Researcher: How does a nanobody grip a mostly helical patch where aromatic rings lie among an aspartate and several arginines? The target is a DUF6508 domain-containing protein from Nitriliruptor, or possibly one domain of it.

Target sequence: MSETIAGNTGYLGYTGGWAPVCALIEPLERDEPDAIQRLLREAHRSGLVTSFDWPTWMTGRGRELSGHPEQIAGATLEECRRLLVAHVRRDRFVTGHLRAMIDGGEVPTILRRAAELTGNA

Starting nanobody: QVQLQESGGGLVQPGGSLRLSCAASGSGVKILVMGWYRQAPGKQREQVATIEAAGRINYADSVKGRFTISRDNAKNTVYLQMNSLKPEDTAVYYCNALYFDSDGVESESWGQGTQVTVSS

Predicted structure:
């Protein structure tokens, strides 16, 4: 279970895709001045932020996860990715959205689950 | 590929009302989010109200209870009903859309803006 993003690209050793993002859990919880900017940068650089119909997804599976930390604790890695991306995308259109999701614990919960699944805990 | 056309701006006295419209046009697109932003002279553009394709609505705190966003899905048009207008609502109001274009690429468009002036 050491390979989390190997895909079909031929670059098998990119196990650090989630690592830079998960390293931000404590900076985000401490409200460090640039932590959200770093989260956005690392999530994009890691290829986690992809296009998909996140508003619709958030009415289905995303609804079952968002606001339910016990459900997020059992989520798959792809579900963690989608939920994170939905919050990243929504933040572009809803002022303060990511801050609220960090303060409420949802983003840290997503990242802790992803860290567990990728061996970055 | 999405063109946005705003209308409905103007000059109004404090306490008055205006209704902004923003029609989105473009073939083969899927609108994900539409909304209204505003920019007063010397200030940063700020979110006013947004509506997601699935119906989720968000308002800036400064306009809650006074402004209402709505959408006519058949026309790909959003409206901003602005009641109880105040001088501090004076700004250029911009329509914005996030969408998948005809090639499936996530894209964003802005309108040209419409002036709202609230002055006695």
């Amino acid at each position: 279970m050491s390979e989390t993003i190997a895909g079909n690209t031929g670059y098998l050793g990119y196990t650090g895709g989630w690592a830079p993002v998960c390293a931000l859990i404590e900076p985000l919880e401490r409200d460090e001045p640039d932590a959200i900017q770093r989260l956005l940068r690392e999530a994009h650089r890691s290829g986690l932020v992809t296009s998909f119909d996140w508003p619709t997804w958030m009415t289905g599976r995303g609804r079952e996860l968002s606001g339910h930390p016990e459900q997020i604790a059992g989520a798959t890695l792809e579900e963690c990715r989608r939920l994170l991306v939905a919050h990243v995308r929504r933040d572009r259109f809803v002022t303060g959205h990511l801050r609220a999701m960090i303060d409420g614990g949802e983003v840290p919960t997503i990242l802790r689950r992803a860290a567990e699944l990728t061996g970055n805990a | 590929q999405v063109q946005l056309q705003e209308s409905g701006g103007g000059l109004v006295q404090p306490g008055g009302s205006l209704r902004l419209s923003c029609a989105a046009s473009g073939s083969g697109v899927k609108i994900l989010v539409m909304g209204w932003y505003r920019q007063a002279p010397g200030k940063q553009r700020e979110q006013v109200a947004t509506i997601e394709a699935a119906g989720r609505i968000n308002y800036a705190d400064s306009v809650k209870g006074r402004f209402t966003i709505s959408r006519d899905n058949a026309k790909n048009t959003v409206y901003l009903q602005m009641n109880s207008l105040k001088p501090e609502d004076t700004a250029v109001y911009y329509c914005n859309a996030l969408y998948f274009d005809s090639d499936g690429v996530e894209s964003e468009s802005w309108g040209q803006g419409t002036q709202v002036t609230v002055s006695s």

Modeller: It has to cover the rings while accommodating the charges. Every structure and binding effect here is a computational judgment, not a measurement. Numbering runs sequentially along each chain, without an antibody scheme, and all mutations are in the binder.

Researcher: Ala53 in CDR2 has no steady target contact. Does A53I weaken predicted binding?

Modeller: No, it strengthens it. Ile53 rests against target Pro55, and binder Leu32 gains contact with target Asp53. The larger side chain probably reaches a nonpolar ring that alanine cannot. This variant becomes the current lead.

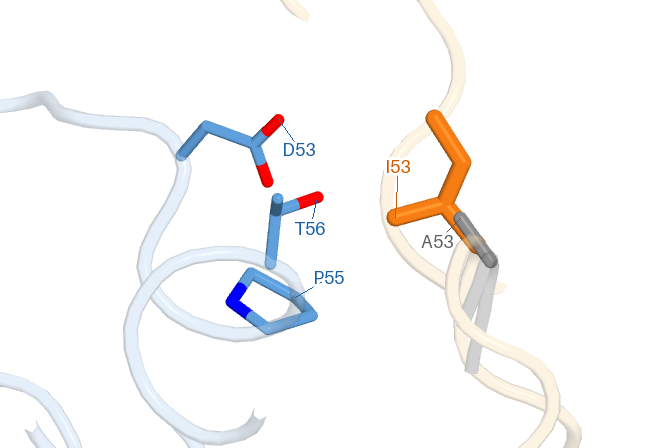
A53I near target Asp53, Pro55 and Thr56, with the old side chain gray, the new one orange and target residues blue, as in all close-ups. Throughout, dashed lines are the polar contacts of just the one model drawn; a bond that most other predictions lack is treated as absent in the text.

Researcher: Val33 in CDR1 lies against target Trp54 and Phe93, and Ile53 against Pro55. What happens with V33I and I53L together?

Modeller: Predicted binding drops sharply, and no reliable bound arrangement emerges. Extra bulk or altered branching may spoil a close fit, but neither mutation can be singled out.

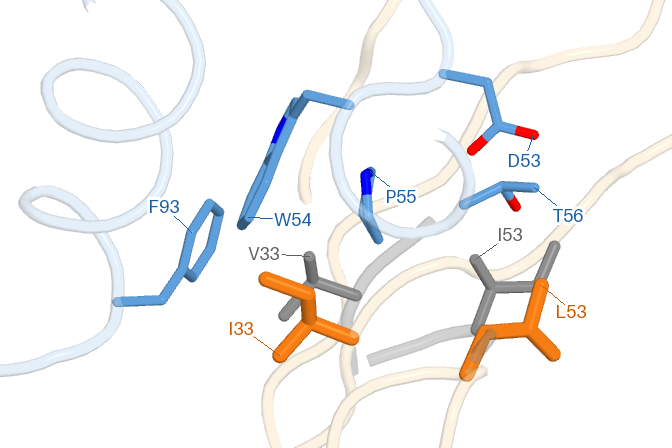
V33I and I53L with target Asp53, Trp54, Pro55, Thr56 and Phe93.

Researcher: Glu52 in CDR2 touches target Trp54 and Pro55 and forms a salt bridge with Arg90. True or false: with E52Q, modelled binding falls below the current lead's.

Modeller: True, far below, with no dependable placement on the target. Glutamine keeps the size but removes the charge, suggesting that the salt bridge matters.

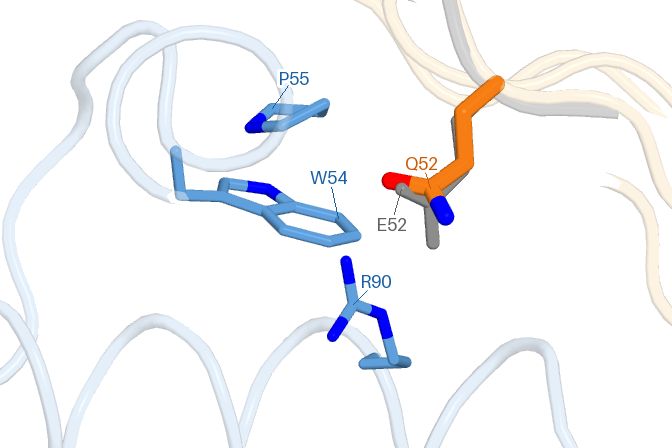
E52Q laid onto the earlier design's pose, with target Trp54, Pro55 and Arg90.

Researcher: Arg56 in CDR2 lies against target Arg90, positive beside positive. Is the R56Y variant a weaker or stronger predicted partner?

Modeller: Weaker, it appears. Tyr56 still touches Arg90, and binder Thr50 gains a hydrogen bond to the target's Phe93 backbone. Removing a like charge sounds helpful, so the contacts leave this loss unexplained.

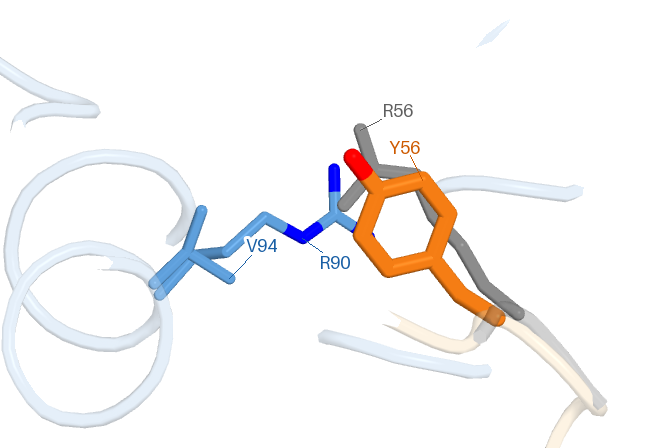
R56Y with target Arg90 and Val94.

Researcher: In CDR3, Leu98 touches target Phe93, while Ser107 has no steady contact. Do L98Y and S107R make a weaker binder in the prediction?

Modeller: No, a stronger one. Tyr98 lies against target Arg92 and Phe93 and hydrogen-bonds to Arg89, while Arg107 finds no lasting partner. Binder Leu32 gains target Pro55, Thr50 bonds to the Phe93 backbone, and binder Phe100 loses Asp53. A ring with a polar tip plausibly suits this aromatic, charged corner, though tyrosine's contribution is not isolated. Both mutations join the current lead.

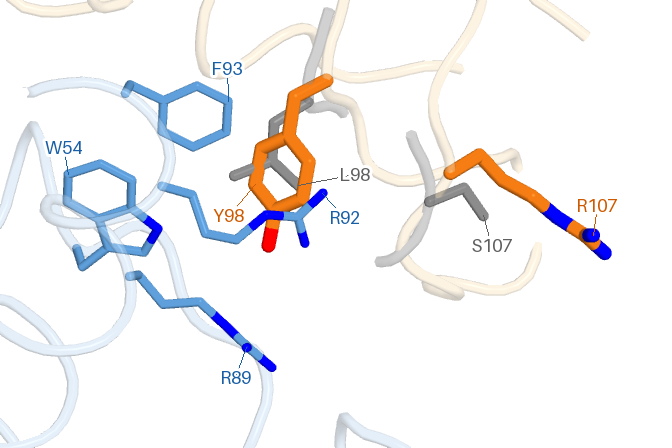
L98Y and S107R with target Trp54, Arg89, Arg92 and Phe93.

Researcher: Ala54 in CDR2 grazes target Pro55, Thr56 and Thr59, and Phe100 in CDR3 contacts Ser51 and Phe52. Suppose we introduce A54H and F100L?

Modeller: Predicted binding increases. His54 settles against the residues alanine grazed and hydrogen-bonds to Thr56, while Leu100 touches target Phe52 and Asp53. Binder Asn58 bonds to the Phe93 backbone and Glu106 engages Ser51 and Arg89 more fully, although Glu52 loses Pro55. Histidine may supply the reach and polarity this threonine-bearing helix invites, but the credit belongs to the pair. Both enter the current lead.

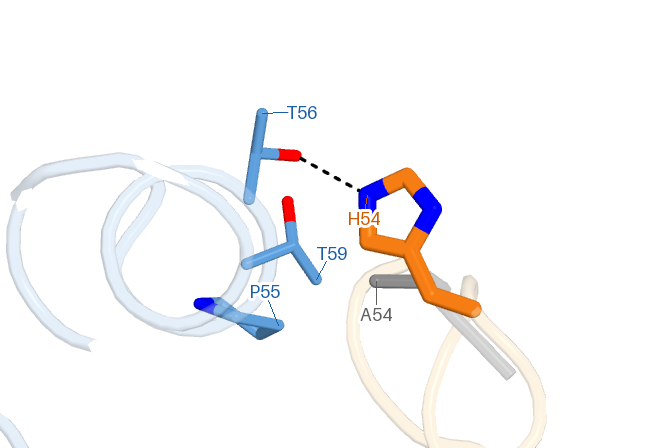
A54H with target Pro55, Thr56 and Thr59.

Researcher: Val33 touches target Trp54 and Phe93, and Leu100 touches Phe52 and Asp53. True or false: V33A with L100H lowers predicted binding.

Modeller: True, by a wide margin. Ala33 keeps only Phe93, and His100 only Phe52. Binder Gln47 trades a bond to the target's Arg92 backbone for one to Thr95, and Thr50 loses its backbone bond. Reduced nonpolar coverage at either mutated position could be responsible.

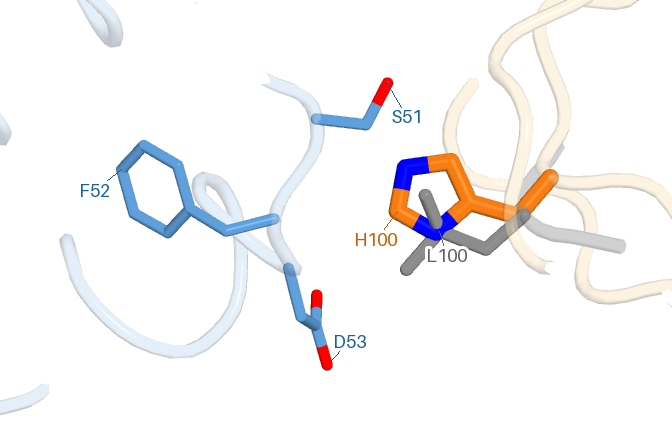
L100H with target Ser51, Phe52 and Asp53.

Researcher: Consider V33T with R56I, changing the valine against target Trp54 and Phe93 and the arginine against Arg90. Weaker or stronger in the model?

Modeller: Much weaker, it appears. Thr33 loses Trp54, and Ile56 hardly reaches Arg90. Threonine has roughly valine's shape, so its hydroxyl may be unwelcome beside these rings, though R56I could also account for the drop.

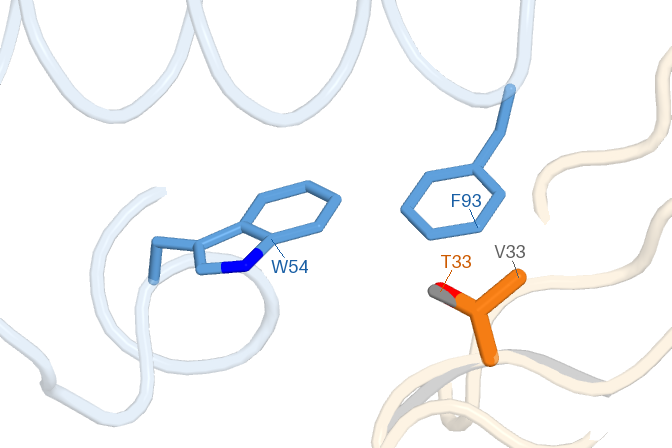
V33T with target Trp54 and Phe93.

Researcher: Glu52 touches target Trp54 and pairs with Arg90. Glu106 in CDR3 hydrogen-bonds to Ser51 and pairs with Arg89. Do E52Y and E106S weaken predicted binding?

Modeller: Yes, greatly, leaving no trustworthy complex. Neither replacement can form a salt bridge, which is a likely cause, although their separate costs are unknown.

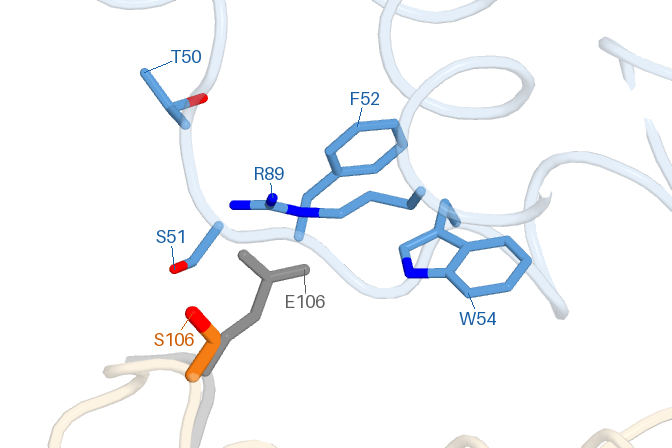
E106S laid onto the earlier design's pose, with target Thr50, Ser51, Phe52, Trp54 and Arg89.

Researcher: Leu32 in CDR1 contacts target Asp53 and Pro55, and Arg56 contacts Arg90. What happens with L32F and R56K?

Modeller: Predicted binding decreases. Phe32 spreads across target Phe52 through Pro55, Lys56 retains Arg90, and binder Lys30 gains a hydrogen bond to Thr56. However, Leu100 loses its contacts and Gln47 its bond to the Arg92 backbone. The ring may displace Leu100, though the lysine's part is unresolved.

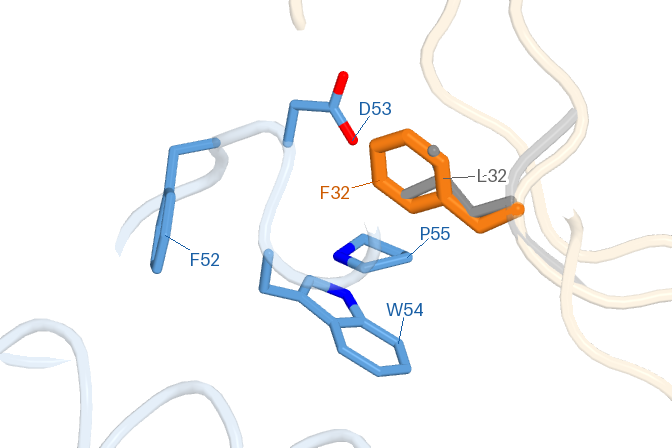
L32F with target Phe52, Asp53, Trp54 and Pro55.

Researcher: Lys30 in CDR1 forms a salt bridge with target Asp53, while Arg56 neighbours Arg90. True or false: K30D with R56E binds less well in the prediction.

Modeller: True, far less well, without a credible docked structure. Glu56 could in principle attract Arg90, but Asp30 would face another acid, and that repulsion may outweigh any benefit.

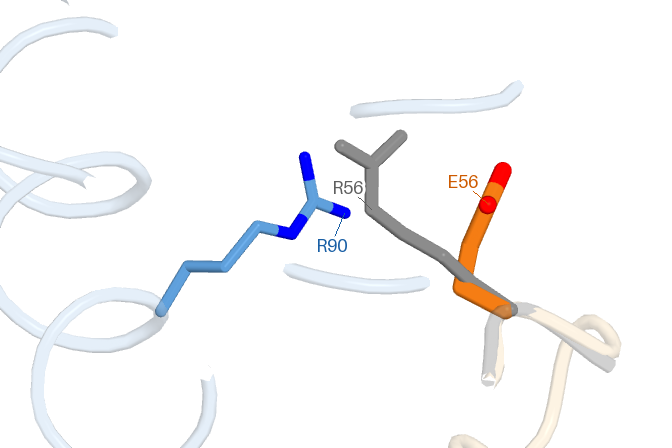
R56E laid onto the earlier design's pose, with target Arg90.

Researcher: Asn58 in CDR2 bonds to the target's Phe93 backbone and touches Val94, and Glu106 holds Ser51 and Arg89. Is the N58T, E106V variant a weaker or stronger predicted partner?

Modeller: Far weaker, it appears, and its position is uncertain. Valine cannot replace glutamate's polar side-chain bonds, and threonine may be too short for asparagine's. Either could matter.

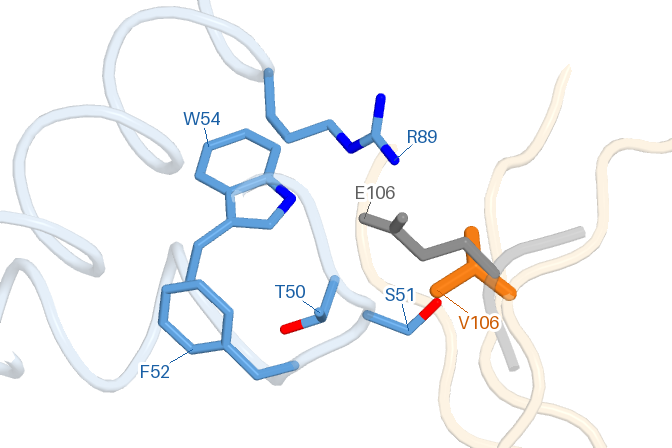
E106V laid onto the earlier design's pose, with target Thr50, Ser51, Phe52, Trp54 and Arg89.

Researcher: Glu52 meets target Trp54 and Arg90. Does E52D weaken modelled binding?

Modeller: Yes. Asp52 merely brushes target Pro55, and the salt bridge is gone. Binder Thr50 loses Phe93, and Ile53 loses Pro55. Taken with E52Q, this suggests that the position needs both glutamate's charge and its length.

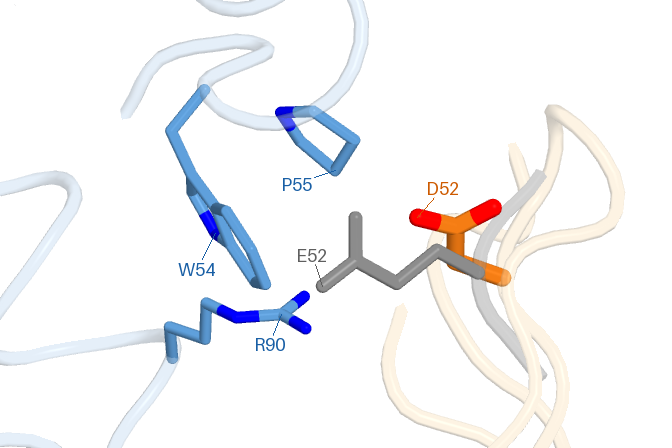
E52D with target Trp54, Pro55 and Arg90.

Researcher: Val105 in CDR3 skims target Ser51, while Glu106 bonds to Ser51 and Arg89. Suppose we introduce V105I and E106M?

Modeller: Predicted binding falls steeply, with no convincing pose. Methionine offers length without charge, so the missing carboxylate is a plausible cause, though V105I may contribute.

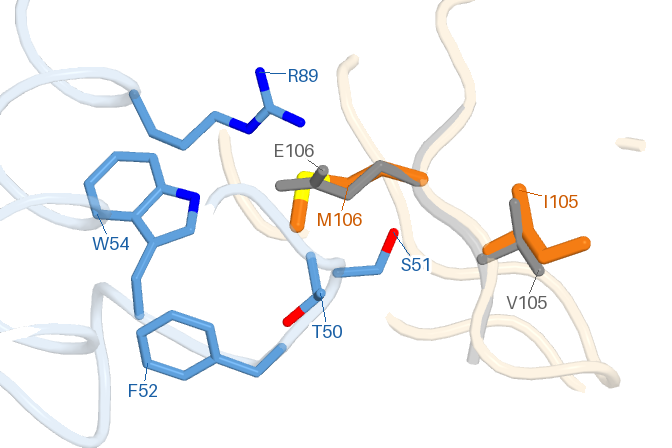
E106M and V105I laid onto the earlier design's pose, with target Thr50, Ser51, Phe52, Trp54 and Arg89.

Researcher: Lys30 pairs with target Asp53, and Val105 skims Ser51. True or false: K30L with V105I reduces predicted binding.

Modeller: True, severely. Leu30 touches Asp53 without a salt bridge, and Ile105 still only skims Ser51. Binder Gln47 and Tyr98 lose hydrogen bonds to Arg92 and Arg89 respectively, and His54 loses Pro55. The lost charge pair may unsettle the wider interface, but it is not isolated here.

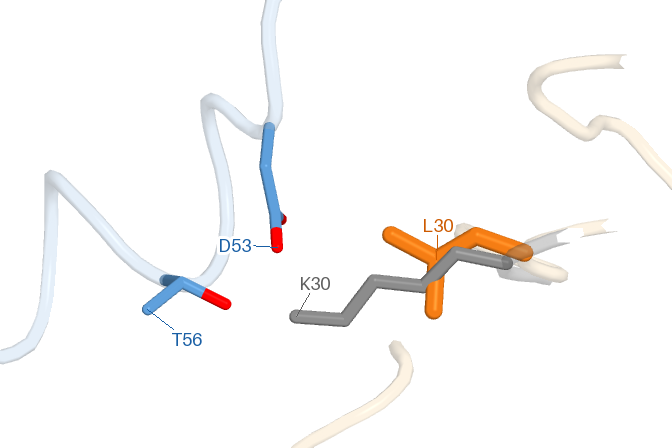
K30L with target Asp53 and Thr56.

Researcher: Which design comes out best overall?

Modeller: The one carrying A53I, A54H, L98Y, F100L and S107R. Its predicted binding is far better than the starting nanobody's, and its interface is modelled with confidence.

Final sequence: QVQLQESGGGLVQPGGSLRLSCAASGSGVKILVMGWYRQAPGKQREQVATIEIHGRINYADSVKGRFTISRDNAKNTVYLQMNSLKPEDTAVYYCNAYYLDSDGVERESWGQGTQVTVSS

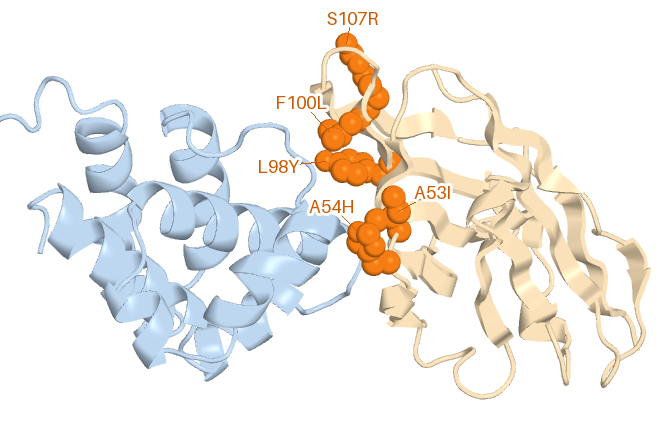
The final complex, with the target pale blue, the binder pale orange and side chains that differ from the start as orange spheres.

Researcher: What does this target want from a binder?

Modeller: The predictions favor a snug nonpolar centre surrounded by matched charges. Binder Val33 covers target Trp54 and Phe93, Ile53 meets Pro55, and Leu32 and Leu100 flank Asp53. Rings capable of hydrogen bonding suit the edges, with His54 at Thr56 and Tyr98 at Arg89. Binder Gln47, Thr50 and Asn58 supply polar groups to the target backbone around Phe93.

They also favor Lys30 opposite target Asp53 and glutamates at 52 and 106 opposite Arg90 and Arg89. Glu108 pairs with Arg92 but is untested. The predictions argue against neutralizing or shortening Glu52 and, less directly because those mutations come in pairs, against removing the charges at 30 and 106, changing Val33 or enlarging Leu32. They give no support to replacing Arg56 just because it sits beside another arginine.